How do you grip a surface that offers so little to hold? This site on a bacterial ABM domain-containing protein is made of helices and loops rich in alanine, with a few prolines, larger hydrophobic residues and polar side chains among them. Much of what a binder meets here is methyl groups and backbone.

The target sequence: MPSAVEITTFRLTPGLTLDAFIAANADIDPWLQTQPGFISRHICLREDGVVVDMLLWDSVEAGHRAANGVTTEMAASPVHAAIDQSTVTWTIAEARHVVIRR

The starting binder, a nanobody: EVQLVESGGGLVQPGRSLTLSCAASGFTGNNGYMGWYRQAPGKQRELVAAISDTTALYIDSVRGRFTISRDNAKNSIYLQMNSLRPEDTALYYCARMEWLPELFSGKYYWGQGTQVTVSS

Co-folded model of the target and the binder:
């Protein structure tokens, strides 16, 4: 059961589509599968063109460790070139109430 | 000190091909990515393609026509540009971005640029 929610919002570098960004995650997705506490990732696009990247972790600590790894272990990923870094907002918080479909 | 040296630009007719090369030196470790950017007259510099060991990224306007590649033994990247169009005319720059952990930010290194002109 997820106990932490990580939300990142950003705009893409001009000239890129969401599909191109998703494809650039071909190296990130397998790396995520190896991260302790990883549960799921959902990438969405808002009507105003902002990407919403939501991850579920089993703890806040697991999310923080992976966030550090994305700029160290995965520093060479071209995914970083796809993101307009000046637009990034990042947060992670403990889930204090969870409802899952029975 | 870091250096990025581009080559391979030139004047070509529409529909032709060129290969750009970039040799990199002076980098210590794998804390960043490399890519190609271009700047047309009167426009801002824009991303063209970026690559790591396993993954490549392209802007939509070049997808299917351009291929970025890397030769780690030569510490070089390449850009194969096929089906060139007049709108591809630009000064092409090799770039490397390295993460600066102490600043939680990236630092860009640029080559001098190599001119590609696509004209009848």
């Amino acid at each position: 059961m997820p106990s932490a929610v990580e939300i990142t919002t950003f705009r893409l570098t001009p000239g890129l589509t969401l599909d191109a960004f998703i494809a650039a995650n071909a190296d990130i997705d397998p790396w995520l599968q190896t991260q302790p506490g990883f549960i799921s990732r959902h990438i969405c696009l808002r009507e105003d063109g902002v990407v919403v990247d939501m991850l579920l972790w089993d703890s806040v600590e697991a999310g923080h460790r992976a966030a550090n790894g994305v700029t160290t272990e995965m520093a060479a990923s071209p995914v970083h070139a796809a993101i307009d870094q000046s637009t990034v907002t990042w947060t992670i918080a403990e889930a204090r109430h969870v409802v899952i479909r029975r | 000190e870091v250096q990025l040296v581009e080559s391979g630009g030139g004047l070509v007719q529409p529909g032709r091909s060129l290969t750009l090369s970039c040799a990199a030196s002076g980098f210590t470790g794998n804390n960043g990515y490399m890519g190609w950017y271009r700047q047309a007259p009167g426009k801002q510099r824009e991303l063209v393609a970026a690559i790591s060991d396993t993954t490549a990224l392209y802007i939509d306007s070049v997808r299917g026509r351009f291929t970025i590649s890397r030769d780690n033994a030569k510490n070089s990247i390449y850009l194969q540009m096929n089906s060139l169009r007049p709108e591809d005319t630009a000064l092409y720059y090799c770039a490397r971005m390295e993460w600066l952990p102490e600043l939680f930010s990236g630092k860009y290194y640029w080559g001098q640029g190599t001119q590609v002109t696509v004209s009848s």

Every structure and outcome here was computed rather than measured. Each round changed the parent, meaning the best design up to that point. Residues are numbered sequentially along each chain, with no antibody numbering scheme.

The first round made Y33->W in CDR1, and the variant was predicted to bind about as well as the parent. Both rings lay against target A76, H80 and A81. Elsewhere, binder W99 gained a hydrogen bond to the backbone of target A75 and binder F104 met target T71 and W90, while framework contacts with target T13 and G15 were lost. These changes may have cancelled out, and tyrosine stayed.

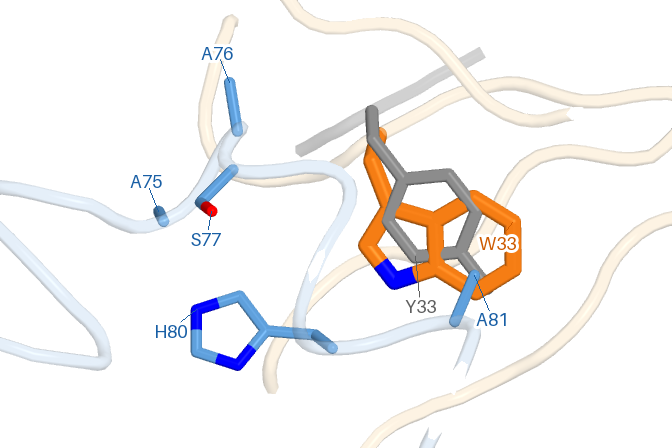
Y33->W is shown with the old side chain in gray, the new one in orange, and target residues including A76, H80 and A81 in blue. Here and below, any dashes link polar atoms that lie close in one sampled model; the text follows the consensus of the predictions, so the two can differ.

G32->I, next door in CDR1, reduced predicted binding. The glycine had only grazed target A75 and A76, and with isoleucine the nanobody could not be placed with confidence. A branched side chain may not fit there, or the loop may need glycine's flexibility.

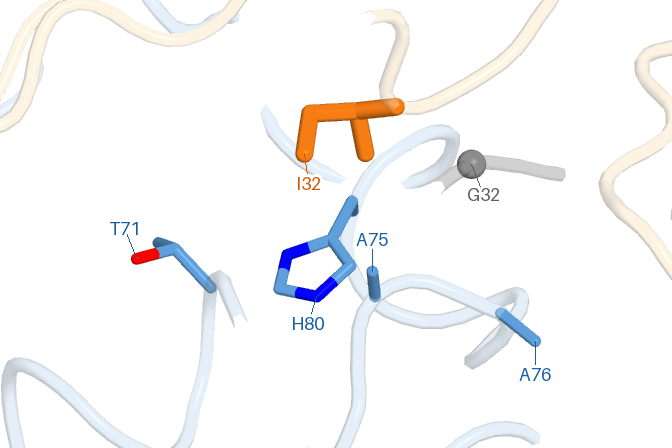
G32->I is shown near target T71, A75, A76 and H80.

Round three tried G106->K in CDR3, and the computed affinity rose. Glycine had made no lasting contact, whereas lysine hydrogen-bonded to the backbone of target H80 and lay against target Q85. Its long chain and terminal amine plausibly suit a backbone carbonyl that is otherwise out of reach. Binder W99 also gained a hydrogen bond to the backbone of target A75, although binder L47 lost target T13. This variant became the parent.

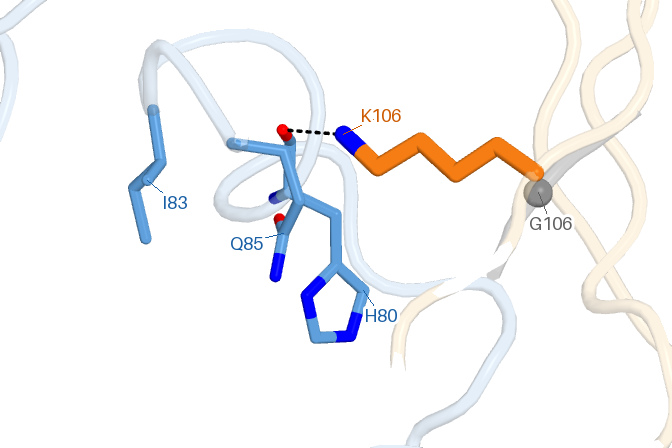
G106->K appears beside target H80, I83 and Q85.

The CDR2 variant T55->P/A56->V was predicted to be a weaker binder than this parent. Proline kept threonine's contacts with target D27 and P78 but exchanged A24 for A26, while position 56 only brushed target P78 with either side chain. Binder S52 even gained a hydrogen bond to the backbone of target A76. The contacts do not explain the loss, and neither substitution can be singled out.

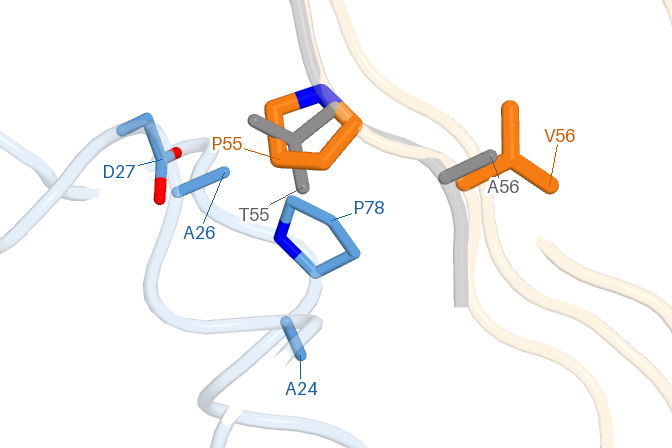
T55->P/A56->V is shown with target A24, A26, D27 and P78.

In round five, A50->K in CDR2 sharply reduced modelled binding. The alanine had rested on target P78, and the lysine variant gave no reliable complex. A methyl group against a proline ring is a close, nonpolar fit, which probably leaves no room for a long, charged chain.

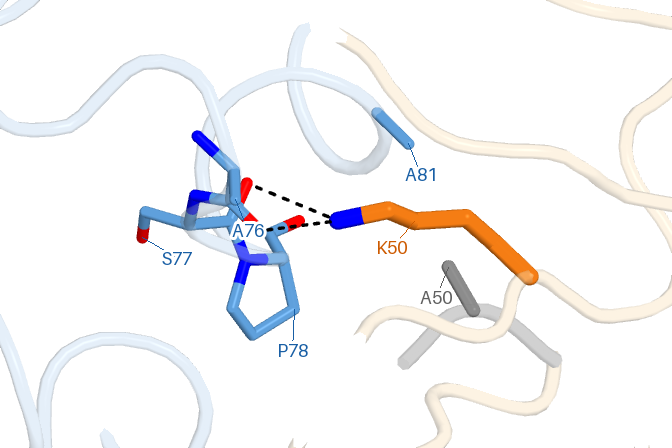
A50->K is drawn with target A76, S77, P78 and A81.

Next came S52->Y, also in CDR2, and the expected affinity fell steeply. Serine had sat at the edge of contact with target D27, A76 and P78. With tyrosine, no convincing binding arrangement emerged, suggesting that the gap was too narrow for an aromatic ring.

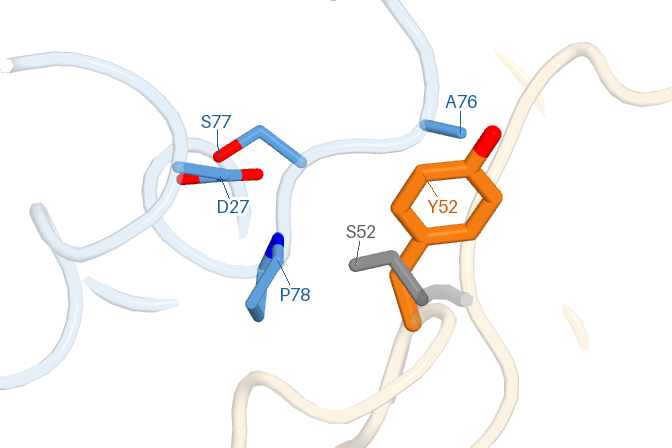
S52->Y is shown beside target D27, A76, S77 and P78.

With T55->L, round seven gave a binder predicted to be stronger than the parent. Threonine had touched target A24, D27 and P78, while leucine touched A24, A26 and P78. Binder L47 also regained target T13. A larger nonpolar side chain likely suits this patch of alanines and proline better than a hydroxyl does. L55 was carried forward alongside K106.

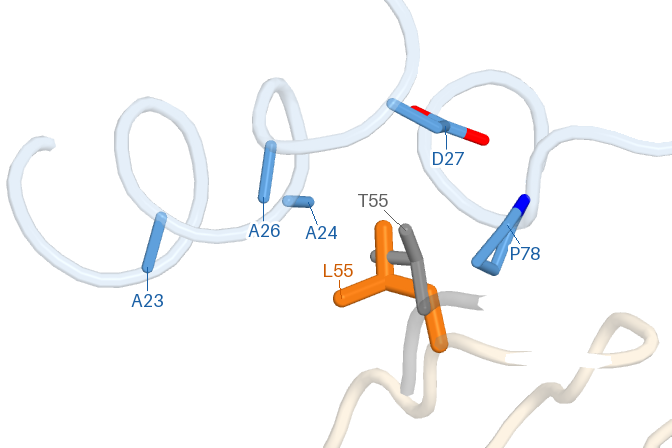
T55->L appears with target A23, A24, A26, D27 and P78.

E102->G in CDR3 did not appreciably alter predicted binding. Neither residue made steady contact with the target, so the acidic side chain apparently contributed little. The parent kept its glutamate.

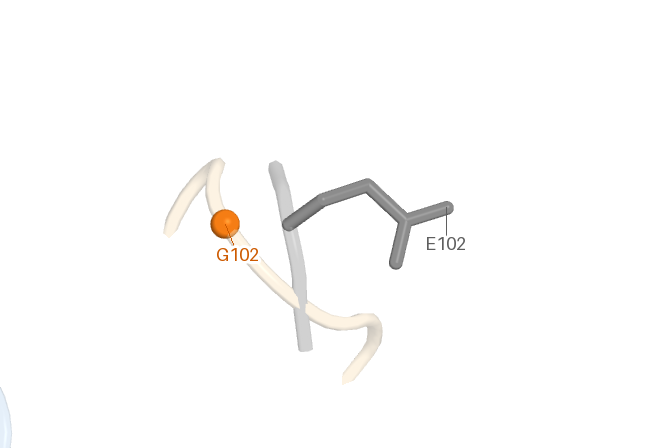
E102->G is shown with no target residue close enough to draw.

Round nine tested W99->P in the same loop, and the modelled affinity dropped. Tryptophan had covered target T71, A75 and H80 and hydrogen-bonded to the A75 backbone. Proline, which is smaller and cannot donate a hydrogen bond, kept only the packing against T71 and A75. Among other shifts, binder M97 picked up target H80, but that apparently did not replace the indole.

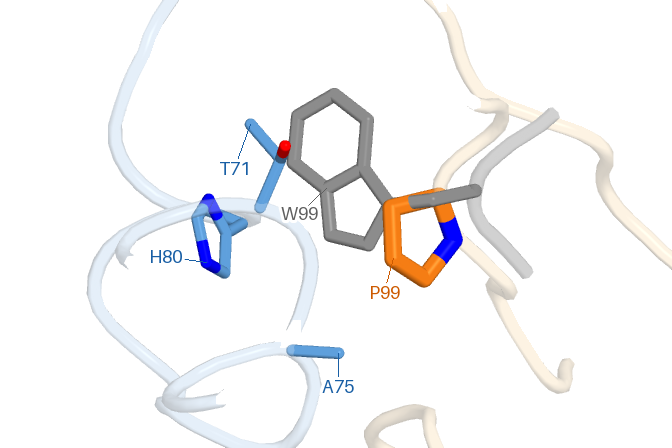
W99->P is drawn against target T71, A75 and H80.

The L57->I/K106->Y variant, changed in both CDR2 and CDR3, was predicted to be much weaker than the parent. Isoleucine retained target P78, A81 and A82 but traded L16 for A24. Tyrosine still touched target Q85 and hydrogen-bonded to H80, yet lacked lysine's bonds to Q85 and the H80 backbone. Binder A50 and W99 also lost their holds on target P78 and A75, respectively. Either substitution, or both, could have been responsible.

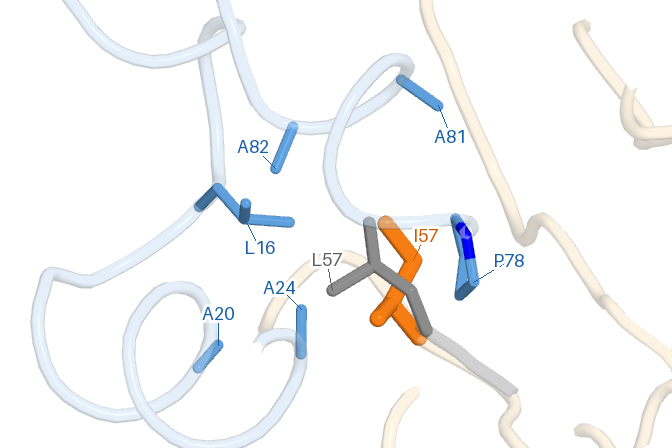
L57->I is shown among target L16, A24, P78, A81 and A82.

Y33->W/Y58->N greatly reduced computed binding in round eleven. In the parent, Y33 lay on target A76, H80 and A81, and Y58 only skimmed target L16. The variant had no dependable placement. Since Y33->W alone had been neutral in an earlier parent, suspicion falls on Y58->N or the combination. Y58 might support the shape of CDR2, but it was not tested alone.

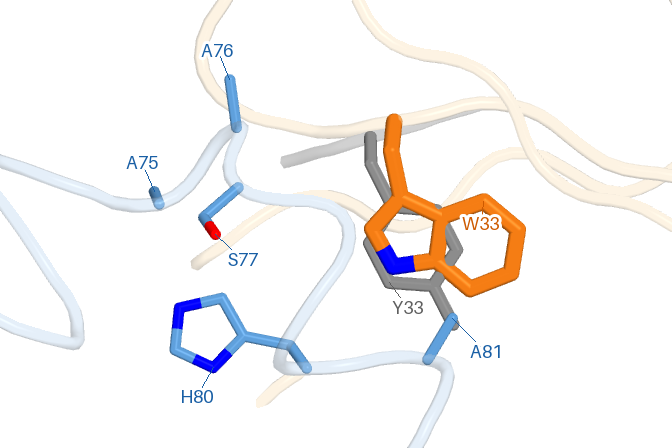
Y33->W appears with target A75, A76, S77, H80 and A81.

Round twelve introduced S52->K/I59->Y in CDR2, and the predicted affinity was far lower. Lysine kept serine's contact with target A76, added P78 and formed a salt bridge with D27. Tyrosine touched target P14 and G15, where isoleucine had touched G15 and L16. Meanwhile, binder L47 lost target T13 and binder L55 lost target A24. The salt bridge seemingly could not pay for the disturbed packing, though the blame cannot be divided between the substitutions.

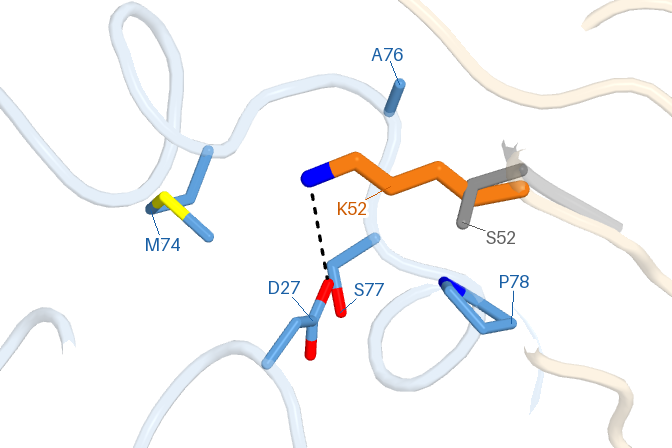
S52->K is shown near target D27, A76 and P78.

The single substitution L57->T gave a binder expected to be much weaker than the parent. Leucine had spanned target L16, P78, A81 and A82, linking two separate stretches of the target chain. Threonine reached only P78, and binder A50 lost its contact with that proline. A short, polar side chain probably leaves this hydrophobic patch poorly covered.

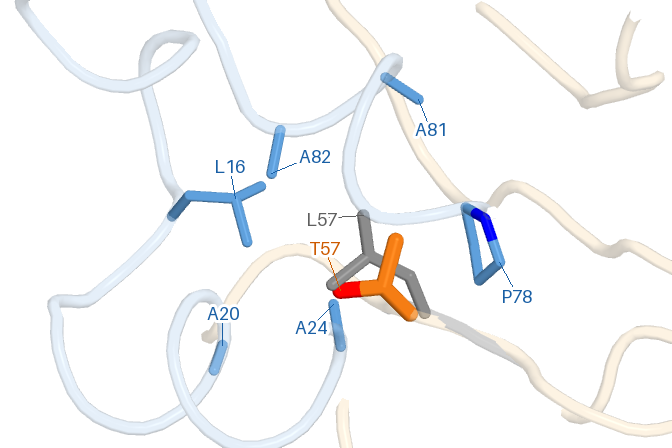
L57->T is drawn among target L16, P78, A81 and A82.

K106->S reduced predicted binding in round fourteen. The parent's lysine hydrogen-bonded to target Q85 and the H80 backbone, whereas serine found no consistent partner, and binder F104 slipped off target T71. Serine can donate a hydrogen bond too, so what it lacked was most likely reach.

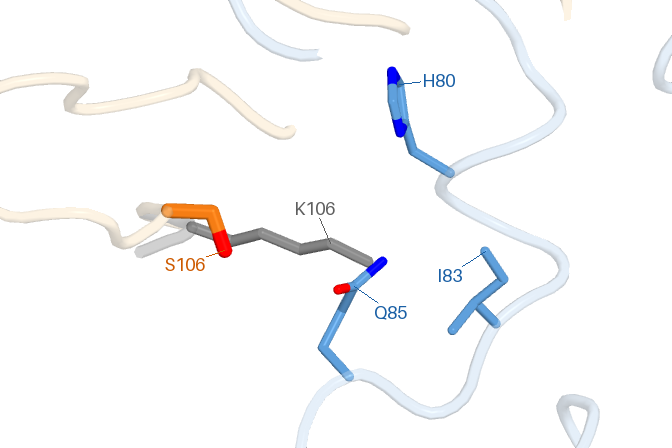
K106->S is shown with target H80, I83 and Q85.

K106->R followed, and the computed affinity was essentially unchanged. Arginine lay against target Q85 without lysine's hydrogen bonds, while binder L103 gained contacts with target A67 and N68. Those may have compensated, or reaching Q85 may matter more than any particular bond. Lysine was retained.

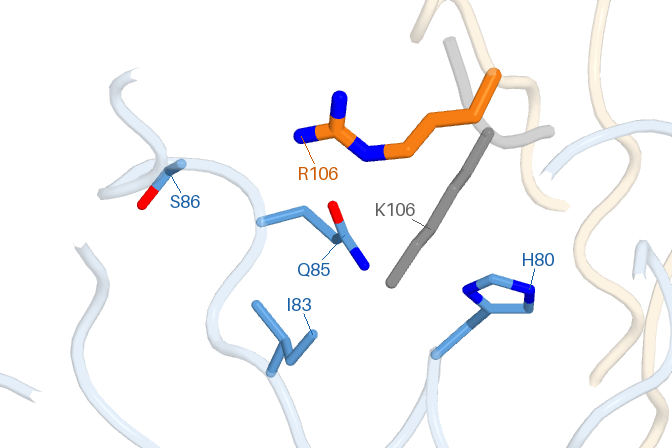
K106->R appears beside target H80, I83, Q85 and S86.

In round sixteen, the S52->G/L103->P variant was predicted to bind more strongly than the parent. Serine had rested on target A76, while glycine only grazed A76 and P78. Position 103, in CDR3, had no stable target contact before or after. No new contact explains the gain, though glycine and proline can both change the shapes a loop prefers. Both substitutions were carried forward.

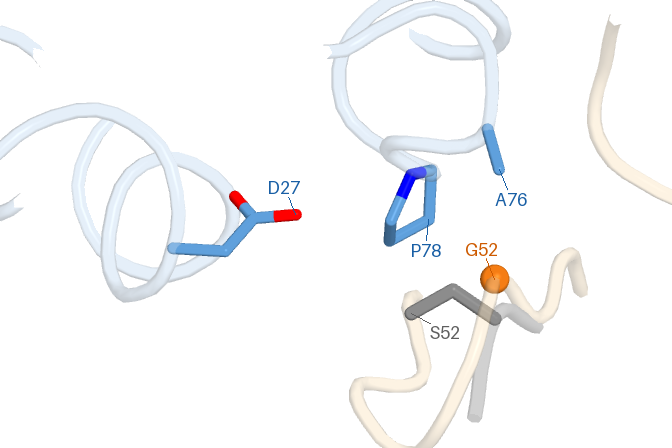
S52->G is shown near target D27, A76 and P78.

D53->A in CDR2 left modelled binding about where it was. The aspartate had made only glancing contact with target A76, and alanine made none that persisted, consistent with a position on the fringe of the interface. The parent was unchanged.

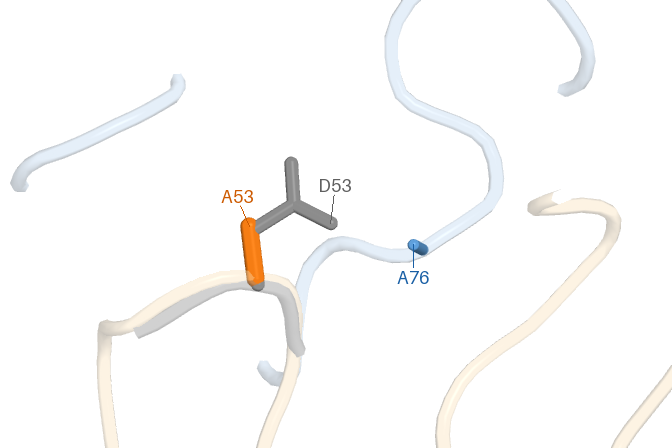
D53->A is drawn with target A76.

Round eighteen made the reversion G52->S, and the predicted affinity fell. Both residues lightly touched target A76 and P78, with serine also brushing D27. Because binder P103 stayed in place, this isolated a benefit of glycine at 52. The cause may be a closer fit or greater backbone freedom, since the contacts hardly differed.

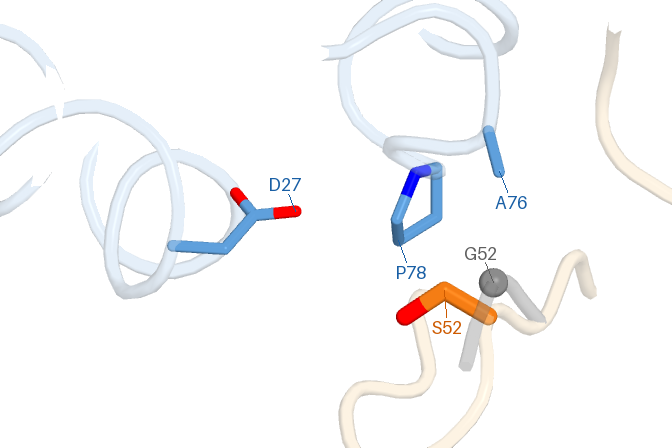
G52->S appears alongside target D27, A76 and P78.

The N31->D/G52->N variant was computed to be a weaker binder than the parent. In CDR1, position 31 went from skimming target T71 and A75 to skimming A75 alone. Asparagine at 52 made firmer contact than glycine with target A76 and P78, and hydrogen-bonded to D27 and the A76 backbone. Those bonds may not have repaid the cost of displacing water and losing glycine, but the new charge at 31 could also have contributed.

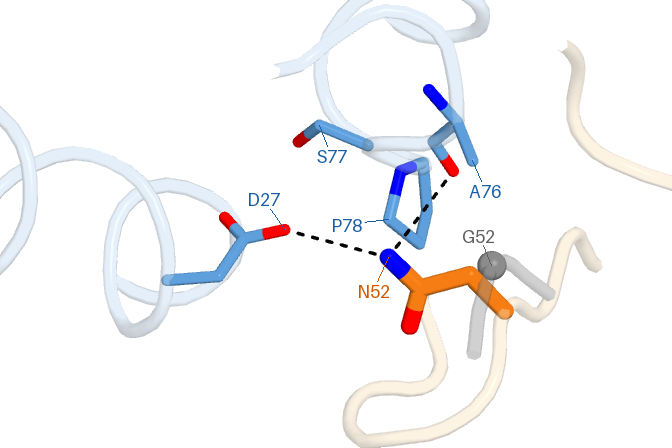
G52->N is shown with target D27, A76, S77 and P78.

The best design overall came from round sixteen and carried S52->G/T55->L/L103->P/G106->K. It was predicted to bind far better than the starting nanobody, with a confidently modelled interface.

Its sequence: EVQLVESGGGLVQPGRSLTLSCAASGFTGNNGYMGWYRQAPGKQRELVAAIGDTLALYIDSVRGRFTISRDNAKNSIYLQMNSLRPEDTALYYCARMEWLPEPFSKKYYWGQGTQVTVSS

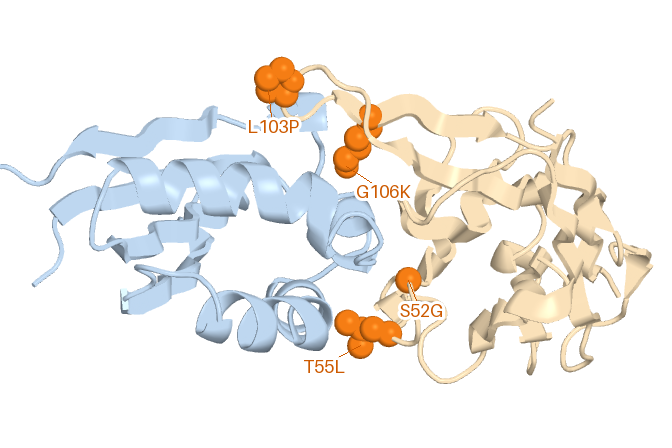
The whole final complex is shown with the target in pale blue, the binder in pale orange, and side chains that differ from the start as orange spheres.

For this target, the predictions favor nonpolar cover around its P78 and the nearby alanines. Leucine at binder position 57 bridged target L16, P78, A81 and A82, and leucine at 55 extended that cover to target A24 and A26. Binder L47 and I59 held the target loop from T13 to L16, helped by a backbone hydrogen bond from binder D60. Aromatic rings suited the area around target H80, with tyrosine or tryptophan at binder 33 and tryptophan at 99, while binder F104 lay on target T71.

At binder 106, they favor a long, flexible, positively charged side chain that reaches target Q85. Lysine, which in the final model also bonded to the backbones of target H80 and I83, did about as well as arginine. Elsewhere they favor small binder residues: glycine at 32 and 52, and alanine at 50. Positions 53 and 102 tolerated trimming, and the separate contribution of P103 remains unknown.

The models argue against bulk at binder 32, 50 or 52, short polar residues at 57 or 106, and proline at 99. They also give no encouragement to pursuing target D27 from position 52, since both variants that bonded to it, each carrying a second substitution, were predicted to bind more weakly.